# Nanobody design review: a Solirubrobacterales helix-turn-helix regulator

The target is a helix-turn-helix transcriptional regulator from Solirubrobacterales, possibly a single domain of it.

Target sequence: MNAALTPQQALGRAVAERRRTLGLTQEELALRAELHQRWISNVETGRRNPSYSSLRRLARGLTMRTSELVRLAEESDTTSGDG

Starting nanobody, numbered sequentially: QVQLVESGGGLVQAGGSLRLSCAASGRTELFLAMGWFRQAPGKEREFVAAIDLIEGSTYYADSVKGRFTISRDNAKNTVYLQMNSLKPEDTAVYYCAARIGVRRNVRDESSYDYWGQGTQVTVSS

The two are predicted to dock like this:
């Protein structure tokens, strides 16, 4: 069992948690953000490193600013230094 | 489960002011924008104003720019339309609308997912 997440895994965890908090399936988020469901699944499992433009669209579909989504991802990384 | 309820309409003399309110209830955490449209008798429904709920940007039809102001009260899930310098051509049923899709065309009524029942505004000369 790995103790630390990769950056992509940390992002994927933040996306999945926010999506579930909103009560959205991956398919619903995909339709709302005009992304593909497989793409969202790949992001959530850490298998894709999204472009900045795709990340912005994803964050908006999650009803948050991109900066907020990135902050959540960094918090999941637990190895980040105190700011 | 989402409901939008407009209020504040009525009869006013030209040059006067009205403030419309739109109270949203239900699953409002998914809203990305809210807006106002209006429909005069015998005419197509047209865009009036919108507010992006994430970025705060506001948008206005040219015919109302400078006279109408859209604003939001986050605590009450309410959007307002302050209408000043009213003219007889502003007479219409005003509809509140909300959207949950990411698309940026806030002026296009087809991109809005939820609609209120409308409130009548009548401006006499």
């Amino acid at each position: 069992m790995n103790a630390a997440l990769t950056p992509q895994q940390a992002l994927g965890r933040a996306v999945a948690e926010r999506r579930r908090t909103l009560g959205l399936t991956q398919e619903e988020l995909a339709l709302r953000a005009e992304l593909h469901q497989r793409w969202i699944s790949n992001v959530e499992t850490g298998r894709r490193n999204p472009s900045y433009s795709s990340l912005r669209r994803l964050a908006r579909g999650l009803t948050m600013r991109t900066s907020e989504l990135v902050r959540l991802a960094e918090e999941s990384d637990t190895t980040s230094g105190d700011g | 489960q989402v409901q939008l309820v407009e209020s504040g309409g009525g009869l006013v003399q030209a040059g006067g002011s009205l403030r419309l309110s739109c109270a949203a209830s239900g699953r409002t955490e998914l809203f990305l924008a809210m807006g106002w449209f209006r429909q005069a008798p015998g005419k197509e429904r047209e865009f009036v104003a919108a507010i992006d709920l994430i970025e705060g940007s506001t948008y206005y039809a040219d015919s109302v720019k400078g006279r109408f102001t859209i604003s939001r009260d986050n605590a009450k899930n309410t959007v307002y339309l302050q209408m000043n310098s009213l003219k007889p051509e502003d007479t219409a049923v005003y509809y509140c609308a909300a959207r949950i899709g990411v698309r940026r065309n806030v002026r296009d009524e087809s991109s809005y997912d939820y609609w209120g029942q409308g409130t009548q505004v009548t401006v006499s000369s």

All structures and binding changes here are computer predictions, and none has been measured.

## The CDR1 and CDR3 contacts

Introduced into this binder, Arg27Ser + Arg103Asp is a large predicted setback for binding. In the parent sequence, Arg27 hydrogen-bonds to the backbone of target Leu22 and Gly23, and Arg103 forms a salt bridge with target Glu34. Serine is probably too short for the first job, and aspartate would repel the glutamate. The variant cannot be placed reliably on the target, so both explanations are inferences.

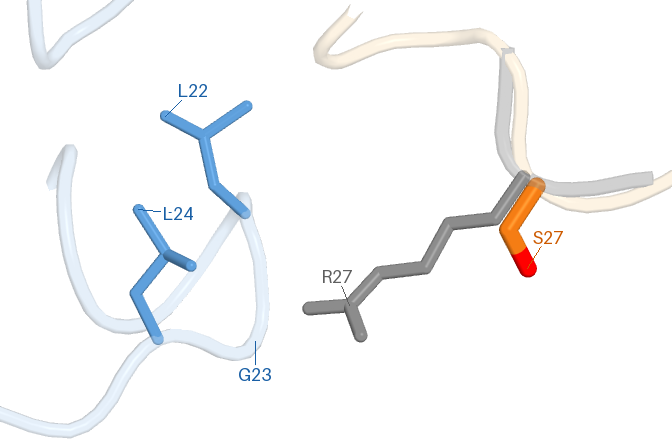
Arg27Ser, laid onto the parent's pose, by target Leu22, Gly23 and Leu24, with the old side chain gray, the new one orange and target residues blue. The close-ups each come from a single predicted structure, whose polar contacts are dashed; the text counts only contacts that most of the models share.

The binder with Leu30His + Val102Phe is expected to bind far less avidly than the parent sequence. Leu30 lies against target Leu22, Leu24 and Arg32, while Val102 touches target Arg32, Ala33 and Arg60. Both also hydrogen-bond to Arg32 through their backbones. No dependable complex emerges, perhaps because rings fit poorly where aliphatic side chains sat.

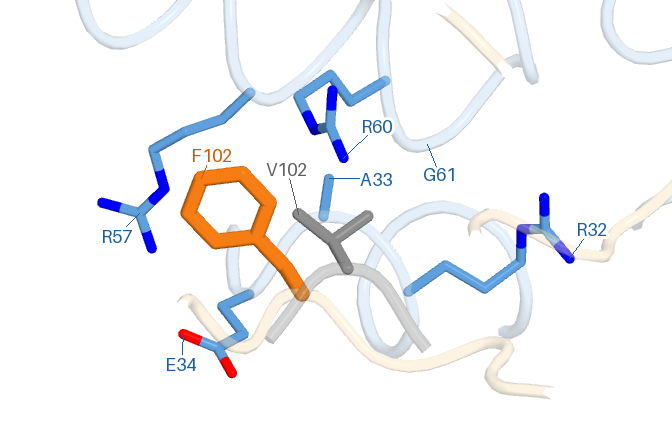
Val102Phe with target Arg32, Ala33, Glu34, Arg57, Arg60 and Gly61.

The Ala33Thr + Arg103Gly variant is predicted to bind about equally well, and the parent sequence stays. Binder position 33 has no lasting target contact with either residue. Glycine gives up the salt bridge to target Glu34, which suggests that this bridge is dispensable.

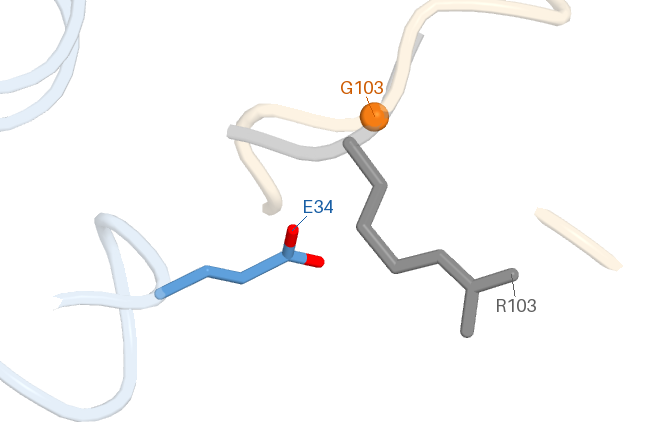
Arg103Gly and target Glu34.

## CDR2 and the target's Arg60 to Arg65 stretch

Ile54Val + Arg99Leu is a predicted improvement for binding and becomes the parent sequence. Val54 keeps isoleucine's contacts with target Thr63, Met64 and Arg65 and adds a backbone hydrogen bond to Arg65, so the smaller side chain may let the loop settle closer. Binder position 99 stays off the target, though removing its charge could suit this arginine-rich surface. Binder Arg103 also comes to rest against the like-charged target Arg57. Neither swap can be credited alone.

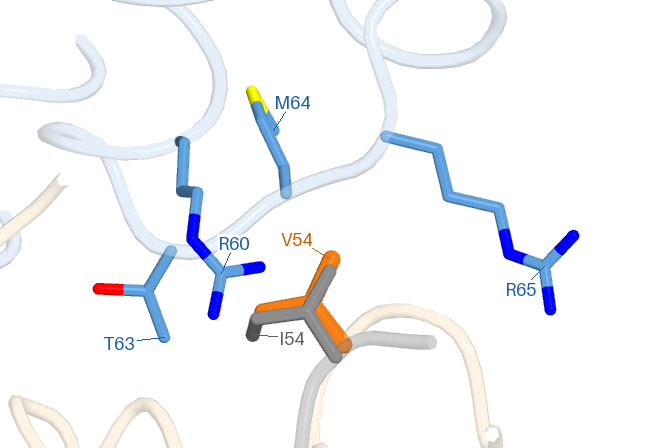
Ile54Val with target Arg60, Thr63, Met64 and Arg65.

With Leu32Gln + Gly101Ser, the binder is expected to bind less avidly than the parent sequence. Binder Leu32 rests against target Arg60 and Thr63, whereas glutamine makes hydrogen bonds to Arg60, including its backbone. Binder Val54 now touches Arg60 too, and position 101 has no steady contact before or after. The new polar bonds may not repay the lost nonpolar contact, or the loop may miss glycine's flexibility.

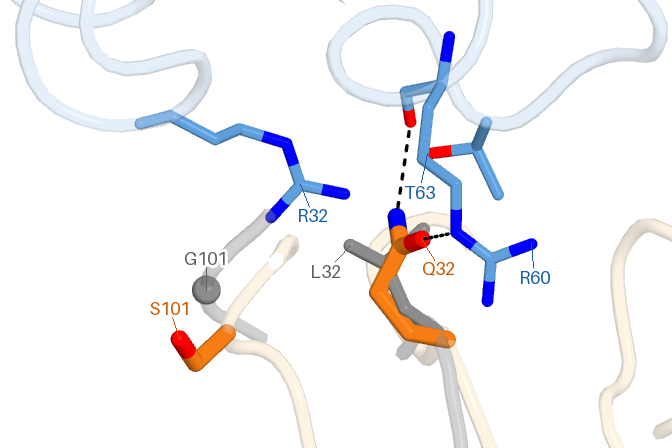
Leu32Gln + Gly101Ser with target Arg32, Arg60 and Thr63.

## The target's leucine patch and Arg65

The Leu30Thr + Glu55Ile variant is predicted to bind much worse, and its position on the target is unresolved. Threonine offers less nonpolar surface to target Leu22 and Leu24. Binder Glu55 has a backbone hydrogen bond and a salt bridge to target Arg65, and isoleucine cannot supply the bridge.

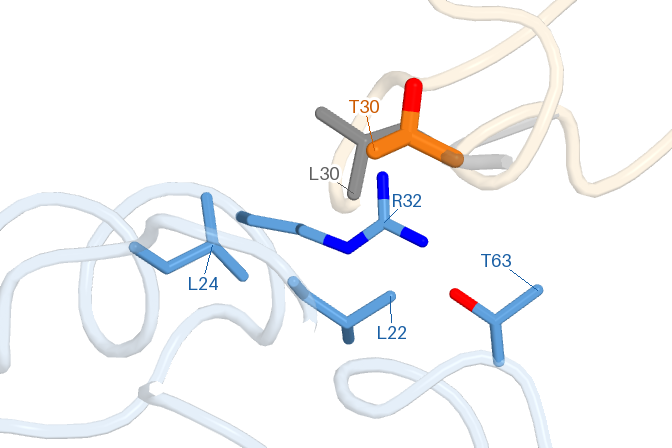
Leu30Thr, laid onto the parent's pose, with target Leu22, Leu24, Arg32 and Thr63.

Leu30Lys + Glu55Gln is a large setback for predicted binding. Lys30 keeps the contacts with target Leu24 and Arg32 but loses Leu22, and it brings positive charge near an arginine. Gln55 still touches and hydrogen-bonds to target Arg65, without the charge pairing. Since most contacts survive, hydrophobicity at 30, negative charge at 55, or both seem to matter.

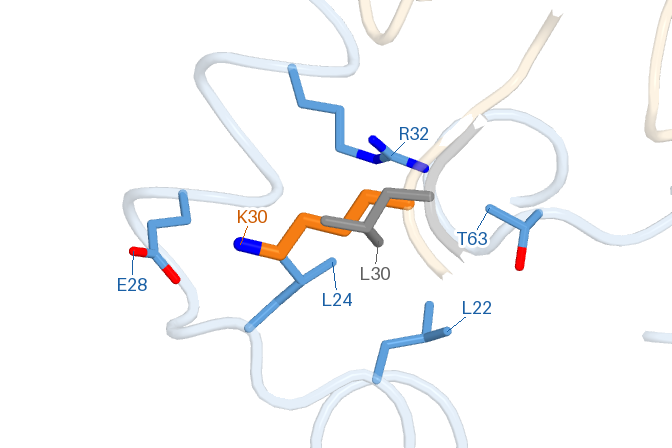
Leu30Lys with target Leu22, Leu24, Glu28, Arg32 and Thr63.

The binder carrying Glu55Arg + Ile100Pro is expected to bind far less avidly than the parent sequence. Arginine would set like charges together at target Arg65. Ile100 hydrogen-bonds to target Arg32 through its backbone, which proline could distort. With no trustworthy placement for the variant, either cause is plausible.

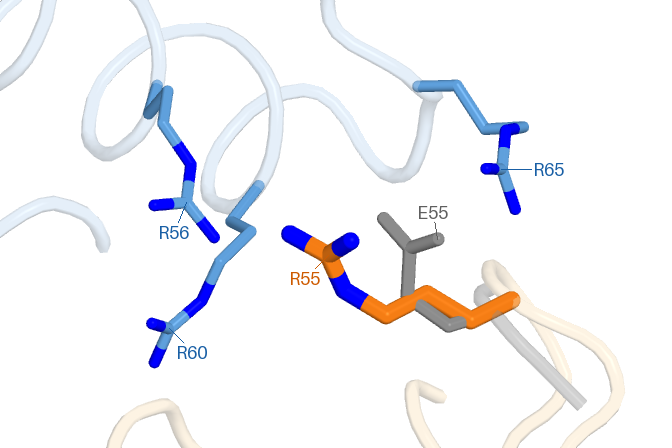
Glu55Arg with target Arg56, Arg60 and Arg65.

## Polar contacts and the CDR3 loop

The Arg27Leu + Asp52Ser variant is predicted to bind much worse. Leucine's side chain cannot replace the hydrogen bond from Arg27 to the backbone of target Leu22, and serine cannot replace the salt bridge from Asp52 to target Arg60. The modelled complex is too uncertain to show what remains.

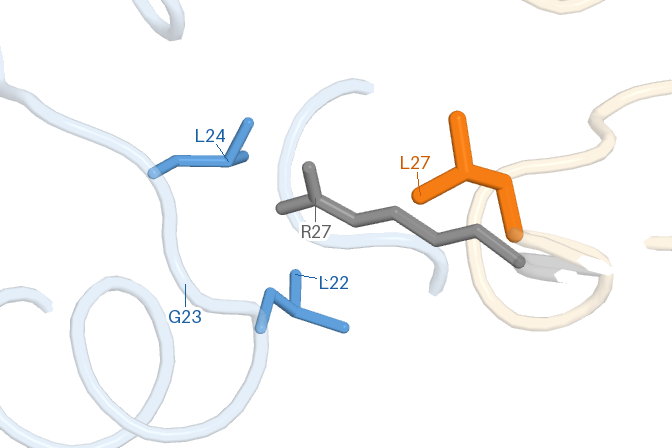
Arg27Leu, laid onto the parent's pose, with target Leu22, Gly23 and Leu24.

Introduced into the binder, Gly101Leu + Asp113Asn improves predicted binding and is carried forward. Leu101 just grazes target Arg32, where glycine had no steady contact, and position 113 stays clear of the target. So small a change in contacts does not fully explain the gain, and an effect on the shape of CDR3 is possible.

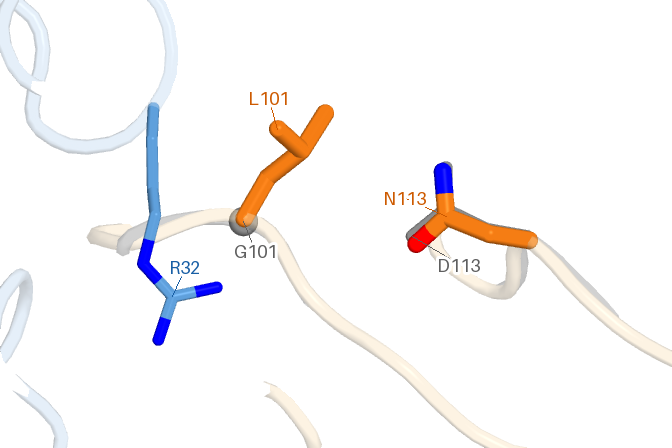
Gly101Leu + Asp113Asn with target Arg32.

## Around the target's Leu22, Arg32 and Arg60

With Glu29Lys + Leu30Phe, the binder is expected to bind far less avidly than the parent sequence. Locally, little looks amiss: Lys29 keeps its contact with target Leu22 and adds a hydrogen bond to that backbone, and Phe30 retains leucine's partners. However, binder Arg27 leaves the Leu22 backbone for target Glu28, and the salt bridges from binder Glu55 to Arg65 and binder Arg103 to Glu34 disappear. The larger ring or the charge reversal may shift the whole binder.

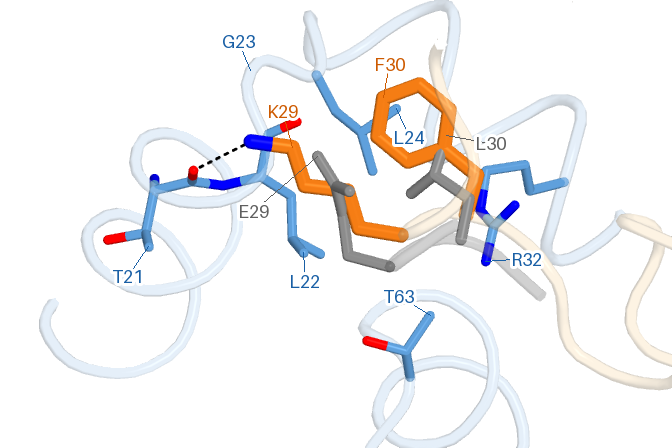
Glu29Lys + Leu30Phe with target Thr21, Leu22, Gly23, Leu24, Arg32 and Thr63.

The Leu101Met + Arg103Gly variant is predicted to bind better, and it becomes the parent sequence. Flexible Met101 lies properly against target Arg32, which leucine only brushed. Gly103 loses the salt bridge to target Glu34 but also ends the like-charge encounter with target Arg57, which it now only skims. Arg103Gly appeared earlier in a neutral variant, so the gain may come from methionine, from relieving a repulsion that arose since, or from both.

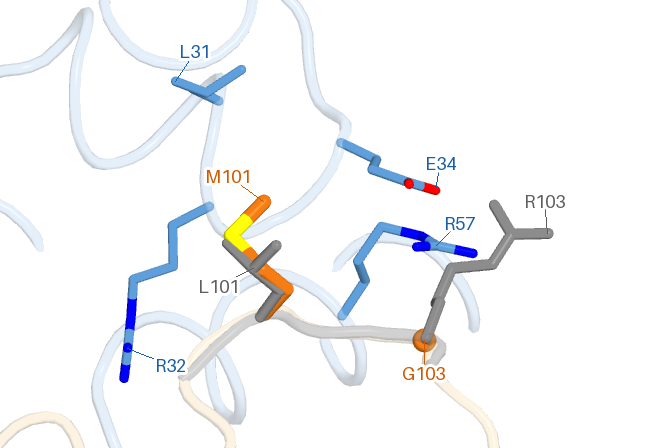
Leu101Met + Arg103Gly with target Leu31, Arg32, Glu34 and Arg57.

Leu32Phe + Asp52Val is a large predicted setback and yields no reliable complex. Binder Leu32 now sits among target Arg32, Arg60 and Thr63, where phenylalanine may fit poorly. Valine removes the negative charge that pairs with Arg60.

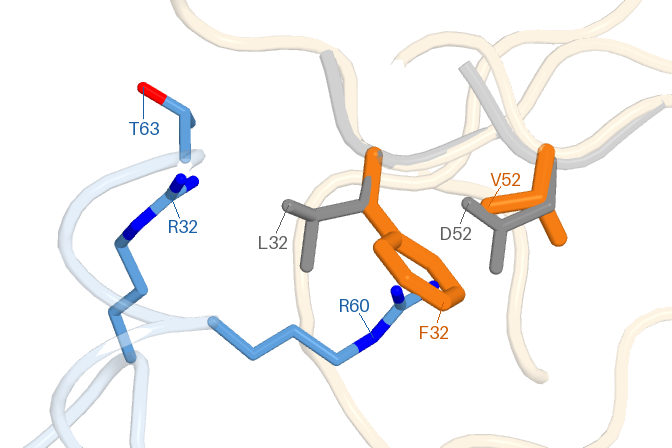
Leu32Phe + Asp52Val, laid onto the parent's pose, with target Arg32, Arg60 and Thr63.

The binder with Arg27Trp + Ile100Tyr is expected to bind less avidly than the parent sequence. Tyr100 keeps the backbone hydrogen bond to target Arg32 and adds contact with that residue. Trp27, though, loses the hydrogen bonds to target Leu22 and Gly23, and binder Glu29 comes away from Leu22. Loosening this edge of CDR1 seems to outweigh anything tyrosine adds.

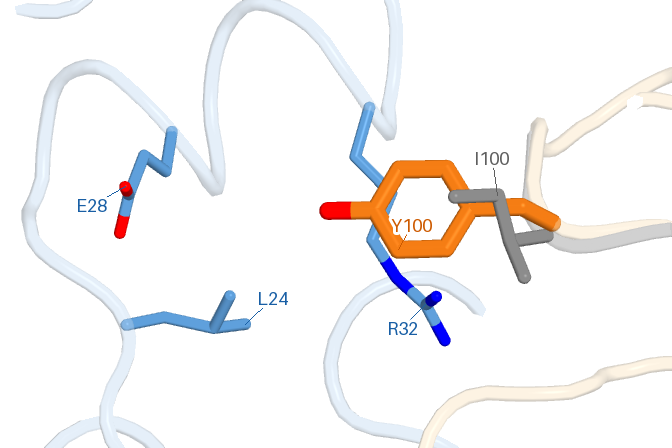
Ile100Tyr with target Leu24, Glu28 and Arg32.

The Glu55Ile + Val102Pro variant is predicted to bind worse. Ile55 still touches target Arg65 and keeps the backbone hydrogen bond, but the salt bridge is gone. Pro102, which has no amide hydrogen, loses the backbone-to-backbone bond with target Arg32 along with the contacts to Ala33, Arg57 and Arg60. Binder Arg27 also releases target Gly23, and binder Leu32 releases target Arg32, suggesting a wider loosening.

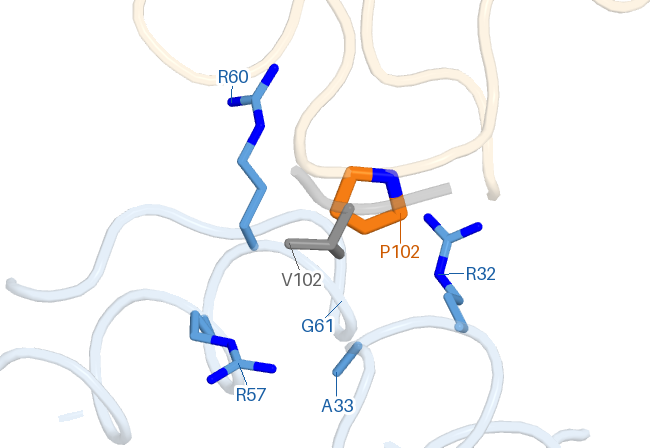
Val102Pro with target Arg32, Ala33, Arg57, Arg60 and Gly61.

Introduced into this binder, Leu30Tyr + Ile100Leu is a setback for predicted binding. Tyr30 stays against target Leu22 and Leu24 and gains a hydrogen bond to the Leu22 backbone, but of its contacts with target Arg32 only the backbone bond remains. Leu100 bonds to Arg32 just as isoleucine did. The visible changes point to position 30, though the swaps are not separated.

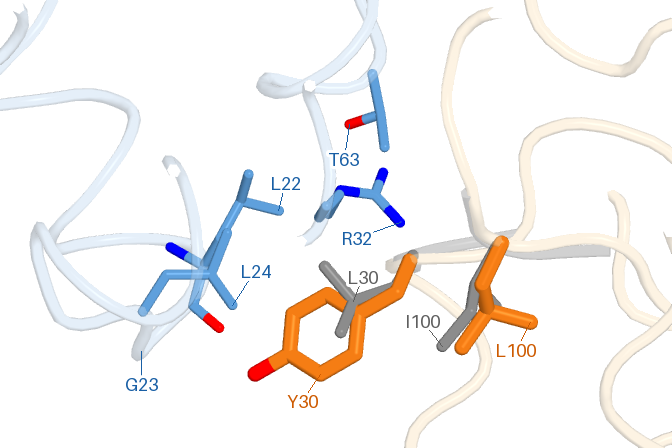
Leu30Tyr + Ile100Leu with target Leu22, Gly23, Leu24, Arg32 and Thr63.

The binder with Leu32Val + Asp52Tyr is expected to bind far less avidly than the parent sequence. The shorter Val32 hardly reaches target Arg32 and Arg60 and loses Thr63. Tyr52 leans on Arg60 without a salt bridge, and binder Glu55 turns from target Arg65 to pair with Arg60. One acid is left where two served separate arginines, which plausibly adds to the loss.

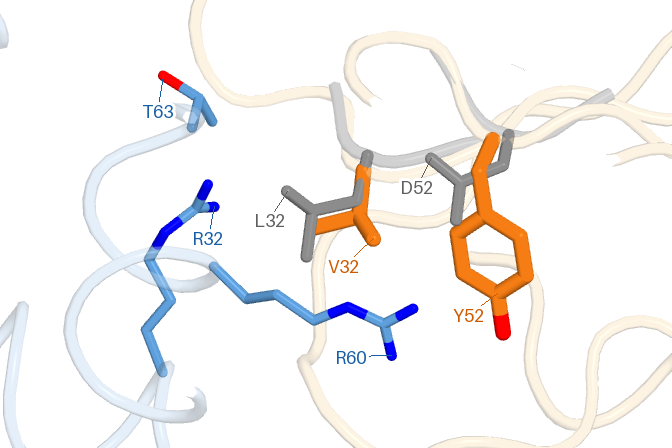
Leu32Val + Asp52Tyr with target Arg32, Arg60 and Thr63.

## The resulting interface

The best design carries Ile54Val + Arg99Leu + Gly101Met + Arg103Gly + Asp113Asn relative to the start, and its predicted binding is far better. Its interface is modelled with confidence. Binder Arg104, which began near the like-charged target Arg56, now supplies the salt bridge to target Glu34.

Best sequence: QVQLVESGGGLVQAGGSLRLSCAASGRTELFLAMGWFRQAPGKEREFVAAIDLVEGSTYYADSVKGRFTISRDNAKNTVYLQMNSLKPEDTAVYYCAALIMVGRNVRDESSYNYWGQGTQVTVSS

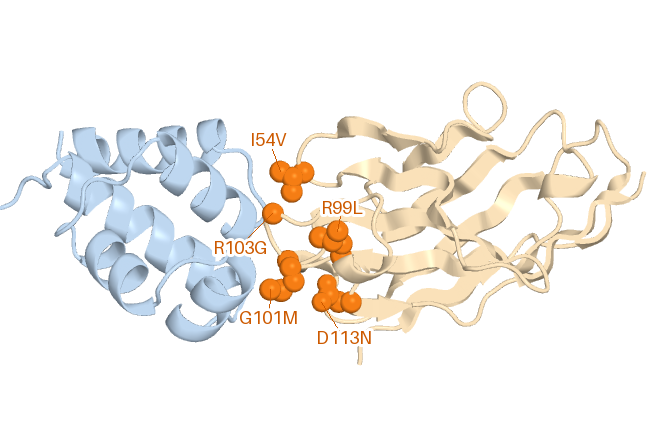
The whole final complex, with the target pale blue, the binder pale orange and side chains that differ from the start as orange spheres.

## What this target wants

The predictions favor a binder that wraps target Arg32 in nonpolar side chains and backbone hydrogen bonds while pairing Arg60 and Arg65 with acids. Every variant contains two swaps, so the preferences at individual positions are inferred.

In CDR1, they favor Arg27 for reaching the backbone of target Leu22 and Gly23, Leu30 for covering target Leu22, Leu24 and Arg32, and Leu32 for contact with target Arg32, Arg60 and Thr63. In CDR2, they favor Asp52 opposite target Arg60, Glu55 opposite Arg65, and a compact valine at 54 along Thr63 to Arg65. In CDR3, they favor intact backbone bonds from 100 and 102 to target Arg32, a flexible hydrophobic methionine at 101 and a small branched valine at 102. Glycine serves at 103, with Arg104 pairing with target Glu34.

The changes to avoid are removing either CDR2 acid, replacing Arg27, putting proline at 100 or 102, and exchanging either CDR1 leucine for an aromatic, polar or shorter residue. Extra hydrogen bonds from positions 29, 30 or 32 do not rescue predicted binding in variants that give up established contacts.